User: The target is UPF0235 protein SAMN02745702_02688 from Desulfovibrionaceae, or possibly one domain of it: MPLPEYAKQHDSEHWTLDVWVQPGAKKSQVEGLHDGCLKIRLMAPAVENKANKALVAFIAKELSLKKNKVQIFRGEKNRRKTVMVEAGAEPSWPV

The starting binder is a nanobody: QVQLQESGGGLVQAGGSLRLSCAASGNIFSDDIMGWYRQAPGKEREFVAAISYSGNTRYADSVKGRFTISRDNAKNTVYLQMNSLKPEDTAVYYCASLLSGYWGQGTQVTVSS

In silico complex, binder last:
């Protein structure tokens, strides 16, 4: 299966996802694609550390991974972020 | 065109240390995730470490606590400090720009007992 446009595989255990994050939502959810990124609305305050922690937890849950397998690698202070995930097999991509 | 050039490899006794360097040309370094991979004879290339522009890091379990990845963004250079080297660390080490997909030519590290 081809990877979604927001995902790249770097090796057998590592992928990156480009995400577009909108904090302050009533419910955390995937909202499709935005500018080639996976768009995520996040139930978290628009405070960098809290929003980033919530994003990691949300992605870990969506991909059925432990939180320590998910790490923001780029864009910690931006809505557009790059997240690295480590997994034993290709994740089940939400869209 | 982007080039990645590794240096600092060599022969070292077990328990010793080496510091690898990877110099990037072009403007790719500032927006990319930089990494180190290694390949021993007869084995698949394996992940060693990665570092984001802002300094977030991830390591393979086999090197945690012994290897440290770092970067100097002003010099477009990424480093791998390798301590407590073991014979099983013997490999060609490659620098990579993960998002853009460029690879260096590799530098040989040989750890003798």
């Amino acid at each position: 299966m081809p990877l979604p446009e927001y995902a790249k595989q770097h090796d057998s255990e590592h992928w990156t996802l480009d995400v577009w994050v909108q904090p302050g939502a009533k419910k955390s959810q995937v909202e499709g694609l935005h500018d080639g990124c996976l768009k995520i609305r996040l139930m978290a305050p628009a405070v960098e550390n809290k929003a980033n922690k919530a994003l990691v937890a949300f992605i870990a849950k969506e991909l059925s991974l432990k939180k320590n397998k998910v790490q923001i690698f780029r864009g910690e202070k931006n809505r557009r972020k790059t997240v690295m995930v480590e997994a034993g097999a290709e994740p089940s991509w939400p869209v | 065109q982007v080039q990645l050039q590794e240096s600092g490899g060599g022969l070292v006794q077990a328990g010793g240390s080496l510091r690898l360097s990877c110099a990037a040309s072009g403007n790719i370094f500032s927006d990319d995730i930089m990494g180190w991979y290694r390949q021993a004879p007869g084995k698949e290339r394996e992940f060693v470490a990665a570092i984001s522009y802002s300094g977030n890091t991830r390591y393979a379990d086999s090197v945690k606590g012994r290897f440290t990845i770092s970067r100097d963004n002003a010099k477009n250079t990424v480093y791998l400090q390798m301590n407590s080297l073991k014979p099983e660390d013997t490999a060609v080490y490659y620098c990579a720009s993960l998002l853009s997909g460029y690879w260096g030519q590799g530098t040989q590290v040989t750890v003798s007992s």

Where does it sit?

Model: It is modelled against a site made mostly of strands, including target H10, D11, H14, T16, Q71 through R74, T82, M84 and E86, with E76 in a loop. Numbering is sequential along each chain, not by an antibody scheme. All structures and outcomes here are computed, with no experimental confirmation.

User: In the binder, D31 hydrogen-bonds through its backbone to target R74, S52 rests on target F73 and bonds to its backbone, and Y53 has no steady contact. Does D31S/S52V/Y53I sacrifice binding strength?

Model: Yes, predicted strength falls sharply, and no reliable pose emerges. This trial cannot separate the three mutations.

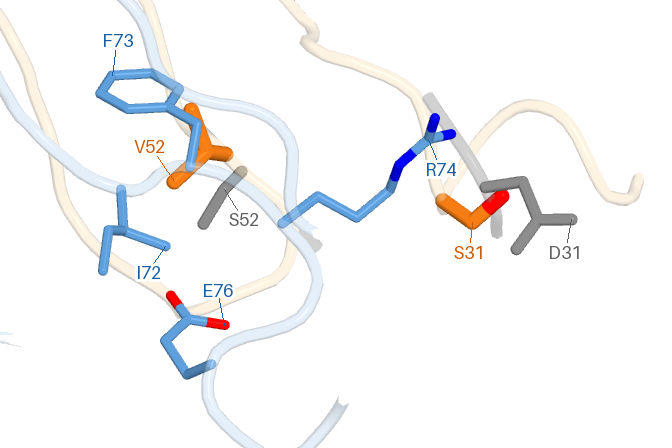
S52V and D31S are laid onto the earlier pose, with old side chains gray, new ones orange, and target I72, F73, R74 and E76 blue. Dashes in these pictures mark polar contacts in a single prediction; the text goes by what most predictions agree on, which may be fewer bonds.

User: Explain what S52N alone does to binding, at that contact with target F73.

Model: It severely impairs predicted binding, leaving the binder's placement uncertain. Asparagine can still form hydrogen bonds, so its extra size may be the problem.

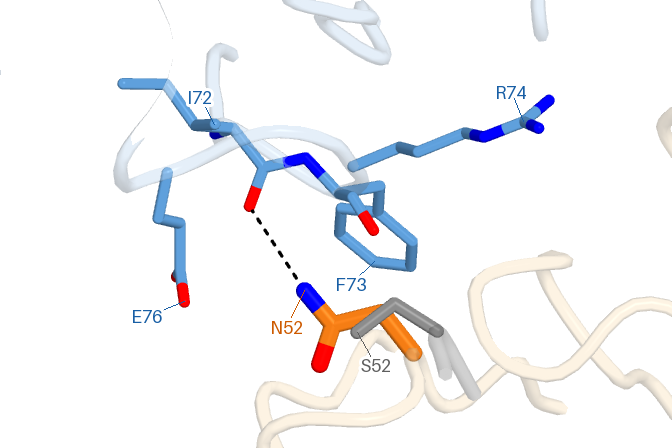
S52N is shown with target I72, F73, R74 and E76.

User: Binder T57 makes a backbone hydrogen bond to target Q71. Does T57K make this a better binder?

Model: Yes, in the prediction it does, and it becomes the best design so far. The same backbone bond persists, so the contacts don't explain the gain.

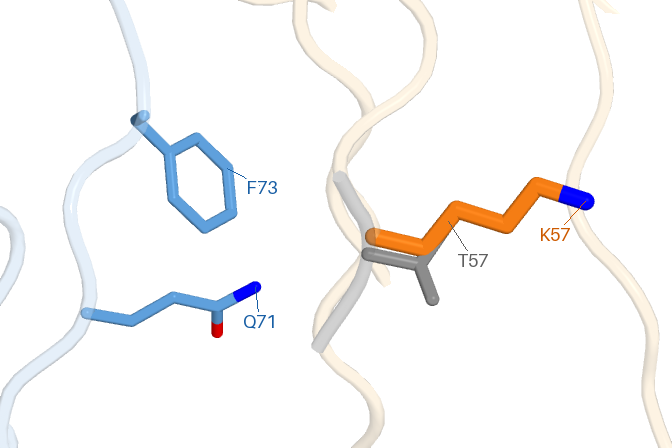
T57K is shown with target Q71 and F73.

User: Does adding S52Y, replacing the serine against target F73, outperform the best design so far?

Model: No, it is predicted to underperform badly, with no dependable pose. There is probably too little room for a ring so near the target strand.

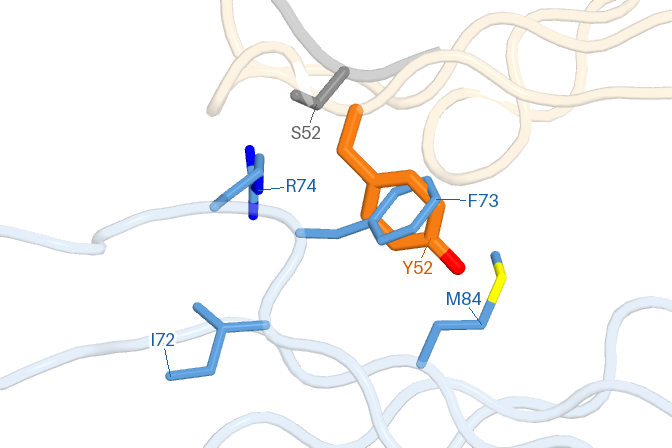
S52Y is laid onto the earlier pose beside target I72, F73, R74 and M84.

User: Does D31Q, where the binder's backbone bonds to target R74, weaken or strengthen binding?

Model: It weakens predicted binding. The backbone bond survives. Losing a negative charge near arginine or adding length might matter, but the contacts don't settle it.

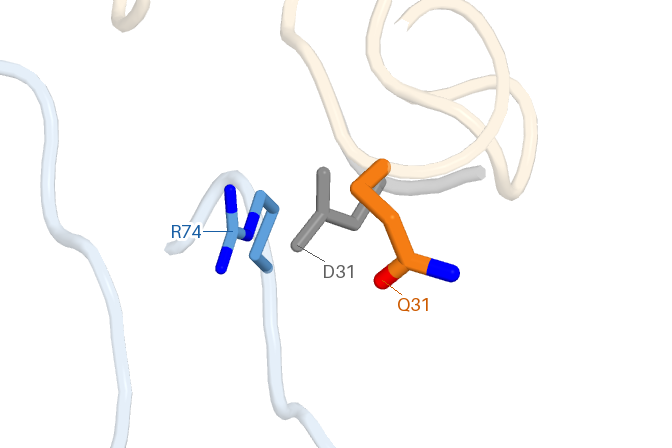
D31Q is shown with target R74.

User: Tell me whether S52G, removing the side chain that bonds to target F73, gains or loses affinity.

Model: It gains a great deal of predicted affinity and is carried forward. G52 only grazes target F73, but binder Y53 now bonds to that residue backbone to backbone. Binder S54 gains a hydrogen bond to target E76, and binder D31 trades its bond to target R74 for packing. Binder A50's packing and N56's bond with target F73 are lost. Glycine probably lets the two backbones draw together.

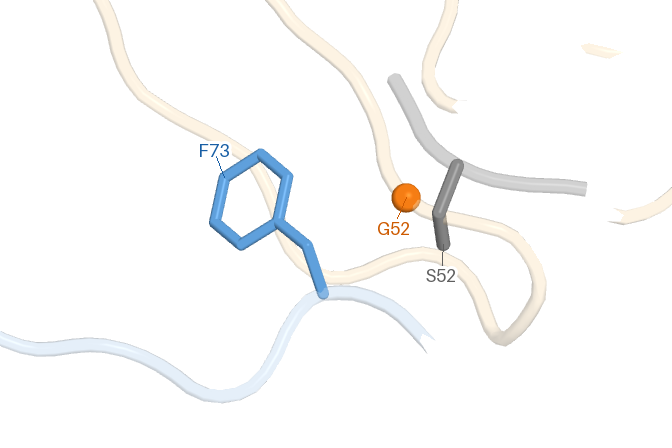
S52G is shown with target F73.

User: Binder L98, in CDR3, lies against target H10. Does L98N sacrifice binding strength?

Model: Yes, the predicted loss is large, and the binder cannot be placed reliably. A polar amide is probably a poor substitute for leucine's nonpolar surface against the histidine ring.

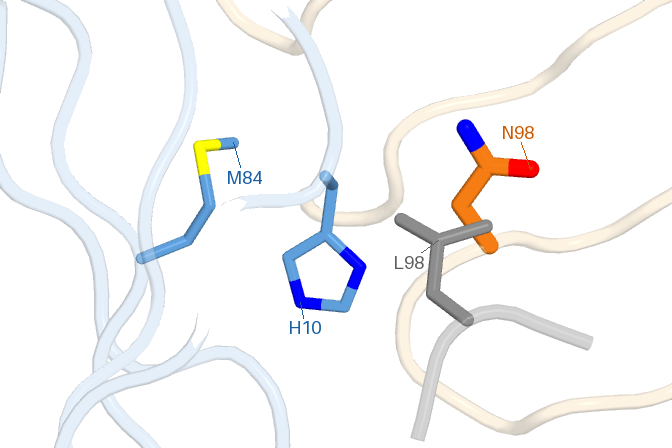
L98N is shown with target H10 and M84.

User: Binder S54 hydrogen-bonds to target E76. Explain what S54D does to binding.

Model: It impairs modelled binding. The aspartate touches target E76 and bonds to its backbone, but brings two negative charges together, and their repulsion probably outweighs those contacts.

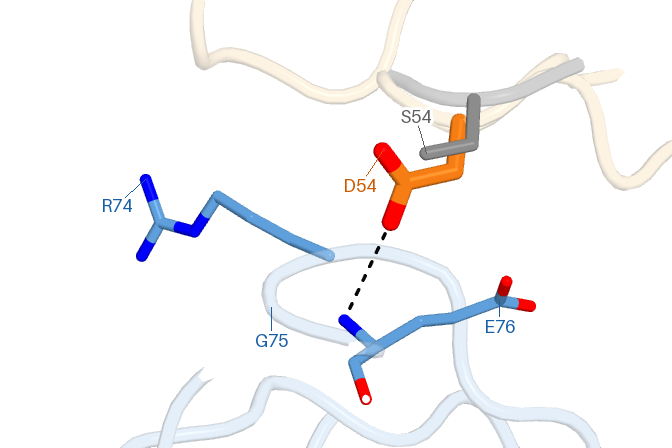
S54D is shown with target R74, G75 and E76.

User: Binder L99 contacts target T16, R74 and T82, and its backbone bonds to target K8. Does L99S make a better binder?

Model: No, a far worse one in the prediction. The backbone bond stays and binder I33 picks up target T82, but the leucine's packing disappears. That nonpolar bulk appears important.

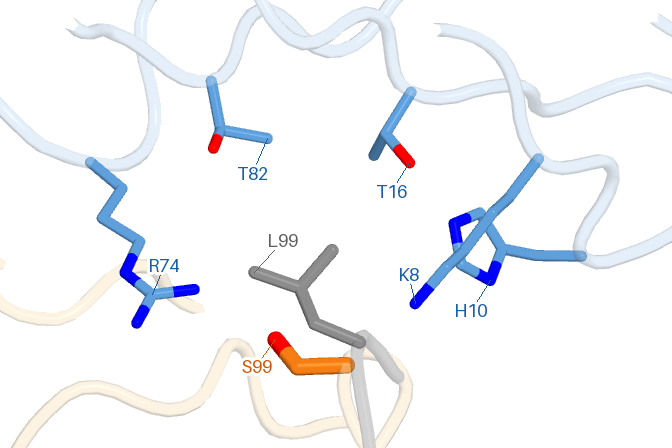
L99S is shown with target K8, H10, T16, R74 and T82.

User: Binder K57 has the backbone bond to target Q71. Does the reversion K57T outperform the best design so far?

Model: No, they are predicted to perform alike, so K57 stays. The bond is unchanged, and lysine's earlier advantage is not evident now that the binder carries G52.

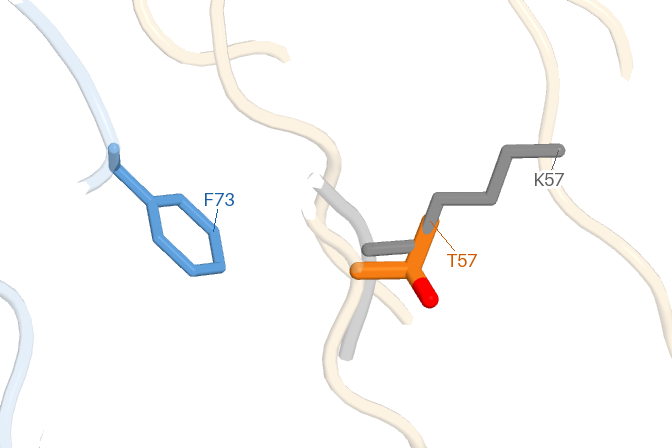
K57T is shown with target F73.

User: Binder G52 hardly contacts target F73. Does G52R weaken or strengthen binding?

Model: It greatly weakens predicted binding, and no trustworthy pose results. As with asparagine and tyrosine, the added bulk probably holds the binder's CDR2 loop off the target strand.

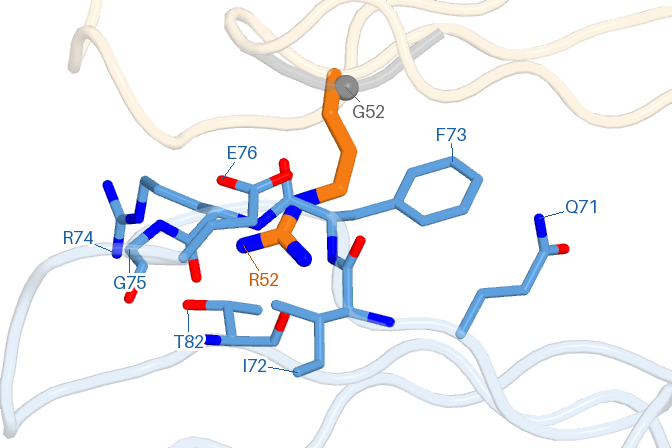
G52R is laid onto the earlier pose beside target Q71 through E76 and T82.

User: Binder A50 grazes target F73 and M84, and binder S54 bonds to target E76. Binder R58 forms a salt bridge with target E86, bonds to target Q71 and the N68 backbone, and sits near positive target K69. Tell me whether A50L/S54G/R58M gains or loses affinity.

Model: It gains predicted affinity and becomes the best design so far. L50 fits against target H14, F73 and M84, M58 lies along target Q71, F73, M84 and E86, and G54 makes little contact. Binder I33 gains target M84, while binder N56 loses its bond to target E76 and binder L99 leaves target T16.

Fuller nonpolar cover of target F73 and M84, with less repulsion from K69, may outweigh the lost polar bonds, though no single mutation can be credited.

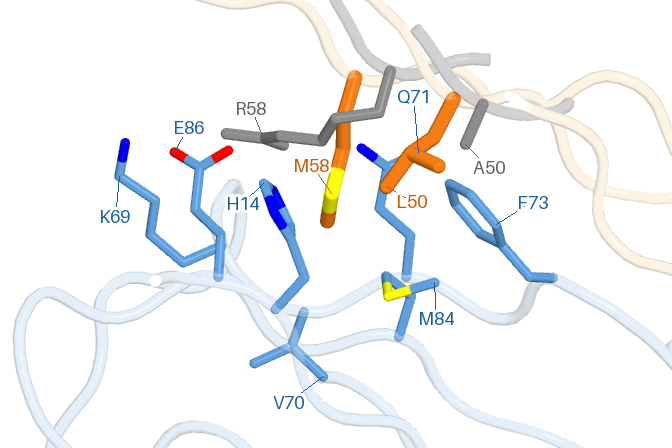
R58M and A50L are shown with target H14, K69, Q71, F73, M84 and E86.

User: Does L98I, at the contact with target H10, sacrifice binding strength?

Model: No, predicted strength is preserved, though L98 stays. Isoleucine also rests on target H10, suggesting that nonpolar character matters more here than exact branching.

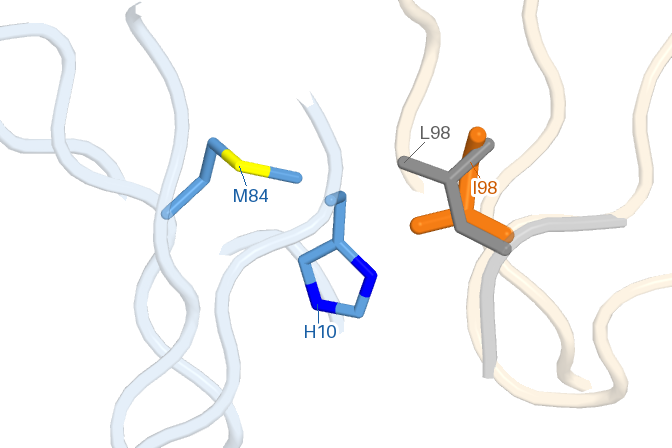
L98I is shown with target H10 and M84.

User: Binder D31 now lies against target R74 in a salt bridge. Explain what D31S does to binding.

Model: It leaves predicted binding about unchanged, and D31 is kept. Serine scarcely reaches target R74, so the bridge seems dispensable, and charge loss alone is a doubtful explanation for D31Q.

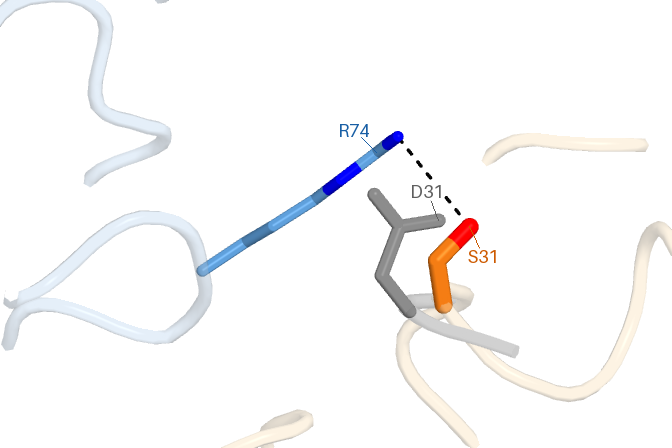
D31S is shown with target R74.

User: Binder I33 sits against target F73 and M84. Does I33F make a better binder?

Model: No, it is predicted to be worse. The ring reaches target T16, F73, R74 and T82 but leaves M84. Binder M58 gains target V85, while binder L99 loses target R74. The ring may intrude where L99 normally packs.

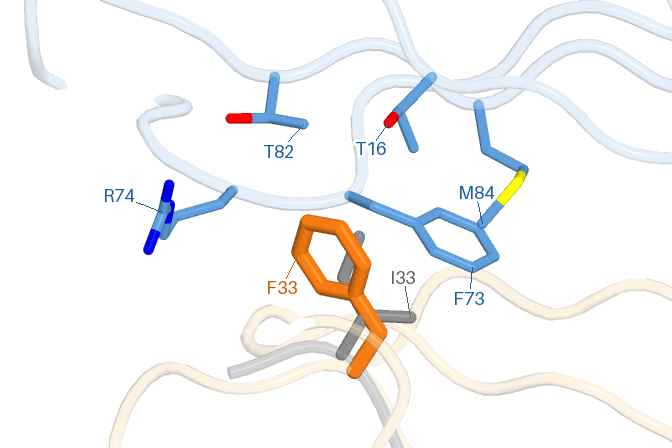
I33F is shown with target T16, F73, R74, T82 and M84.

User: Binder Y59 only brushes target E86. Does Y59K outperform the best design so far?

Model: No, their computed binding is alike, and Y59 stays. Lysine finds no steady partner, so this position probably contributes little.

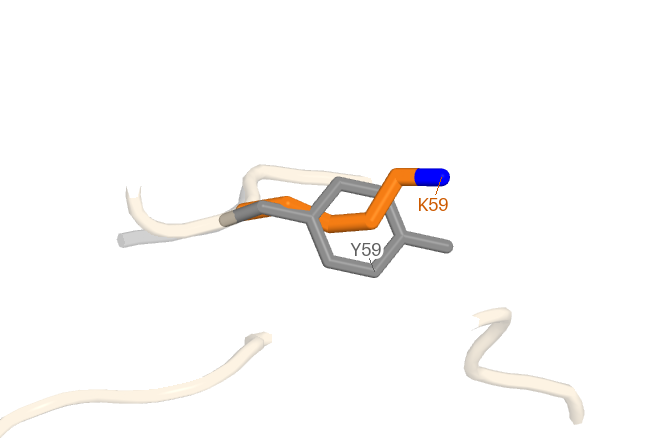
Y59K is shown with no target residue close enough to draw.

User: Binder Y53 pairs its backbone with that of target F73. Does Y53M weaken or strengthen binding?

Model: Neither; predicted binding is steady, and Y53 stays. Methionine keeps the pairing and touches target R74, to which binder D31 regains a backbone bond. The backbone seems to matter more here than the side chain.

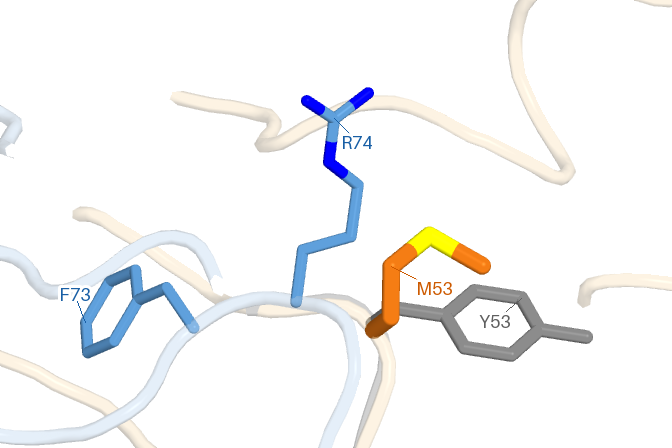
Y53M is shown with target F73 and R74.

User: Binder N56 bonds to the backbone of target I72 and touches target F73. Tell me whether N56D gains or loses affinity.

Model: It loses predicted affinity. Contact with target F73 remains, but the hydrogen bond goes and a negative charge lands near target E76. Both repulsion and the loss of asparagine's hydrogen-bond donor probably contribute.

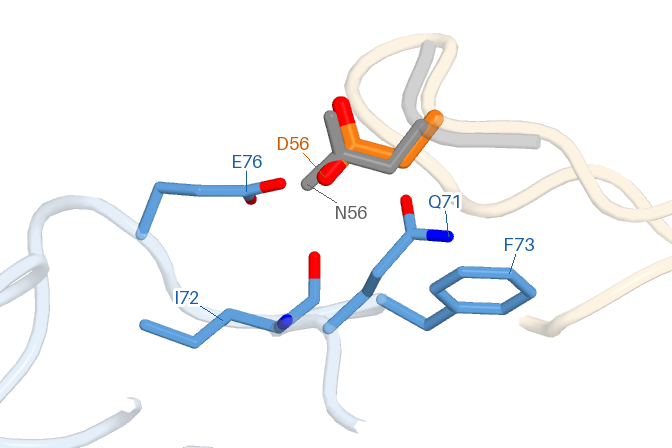
N56D is shown with target Q71, I72, F73 and E76.

User: Binder G54 just skims target F73 and E76. Does G54L sacrifice binding strength?

Model: Yes, predicted strength drops steeply. Leucine presses on target E76, while binder Y53 loses its backbone bond to target F73 and binder M58 loses target E86. The bulk probably shifts the loop out of position.

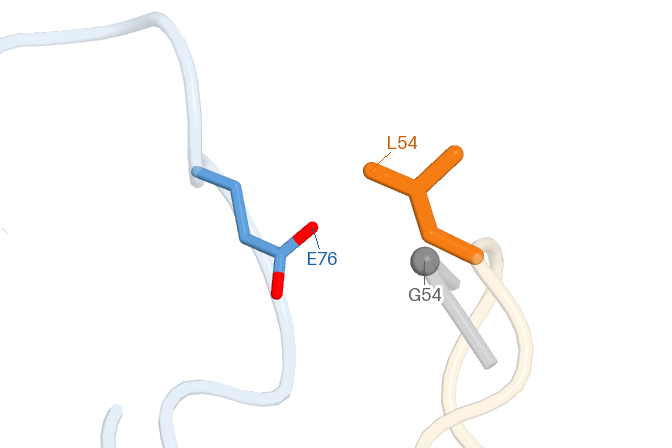
G54L is shown with target E76.

User: Which design is best overall?

Model: The A50L/S52G/S54G/T57K/R58M design has a confidently modelled interface and is predicted to bind far better than the start: QVQLQESGGGLVQAGGSLRLSCAASGNIFSDDIMGWYRQAPGKEREFVALIGYGGNKMYADSVKGRFTISRDNAKNTVYLQMNSLKPEDTAVYYCASLLSGYWGQGTQVTVSS

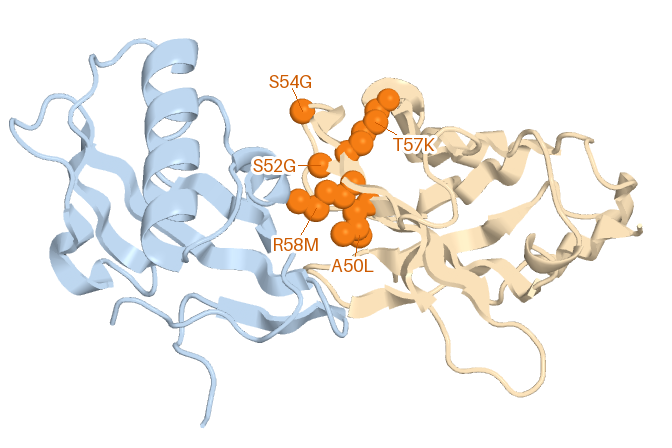
The final complex shows the target in pale blue and the binder in pale orange, with side chains changed from the start as orange spheres.

User: What does this target want from a binder?

Model: The predictions favor a close backbone approach to target F73, surrounded by nonpolar packing. On the binder, that means glycine at 52, a small uncharged residue at 54, and backbone hydrogen bonds from 53 and 57, where the side chain can vary. Binder N56 supplies an amide for the backbone of target I72.

They also favor binder I33, L50 and M58 around target F73 and M84, although L50 and M58 are only tested together with G54. In CDR3, leucine or isoleucine at 98 suits target H10, and leucine at 99 covers target R74 and T82. Binder framework residues Y37 and F47 meet target D11 and H14 respectively, but are untested.

The predictions disfavor bulk at binder 52 or 54, phenylalanine at 33, glutamine at 31, negative charge at 54 or 56 near target E76, and small polar replacements at 98 or 99.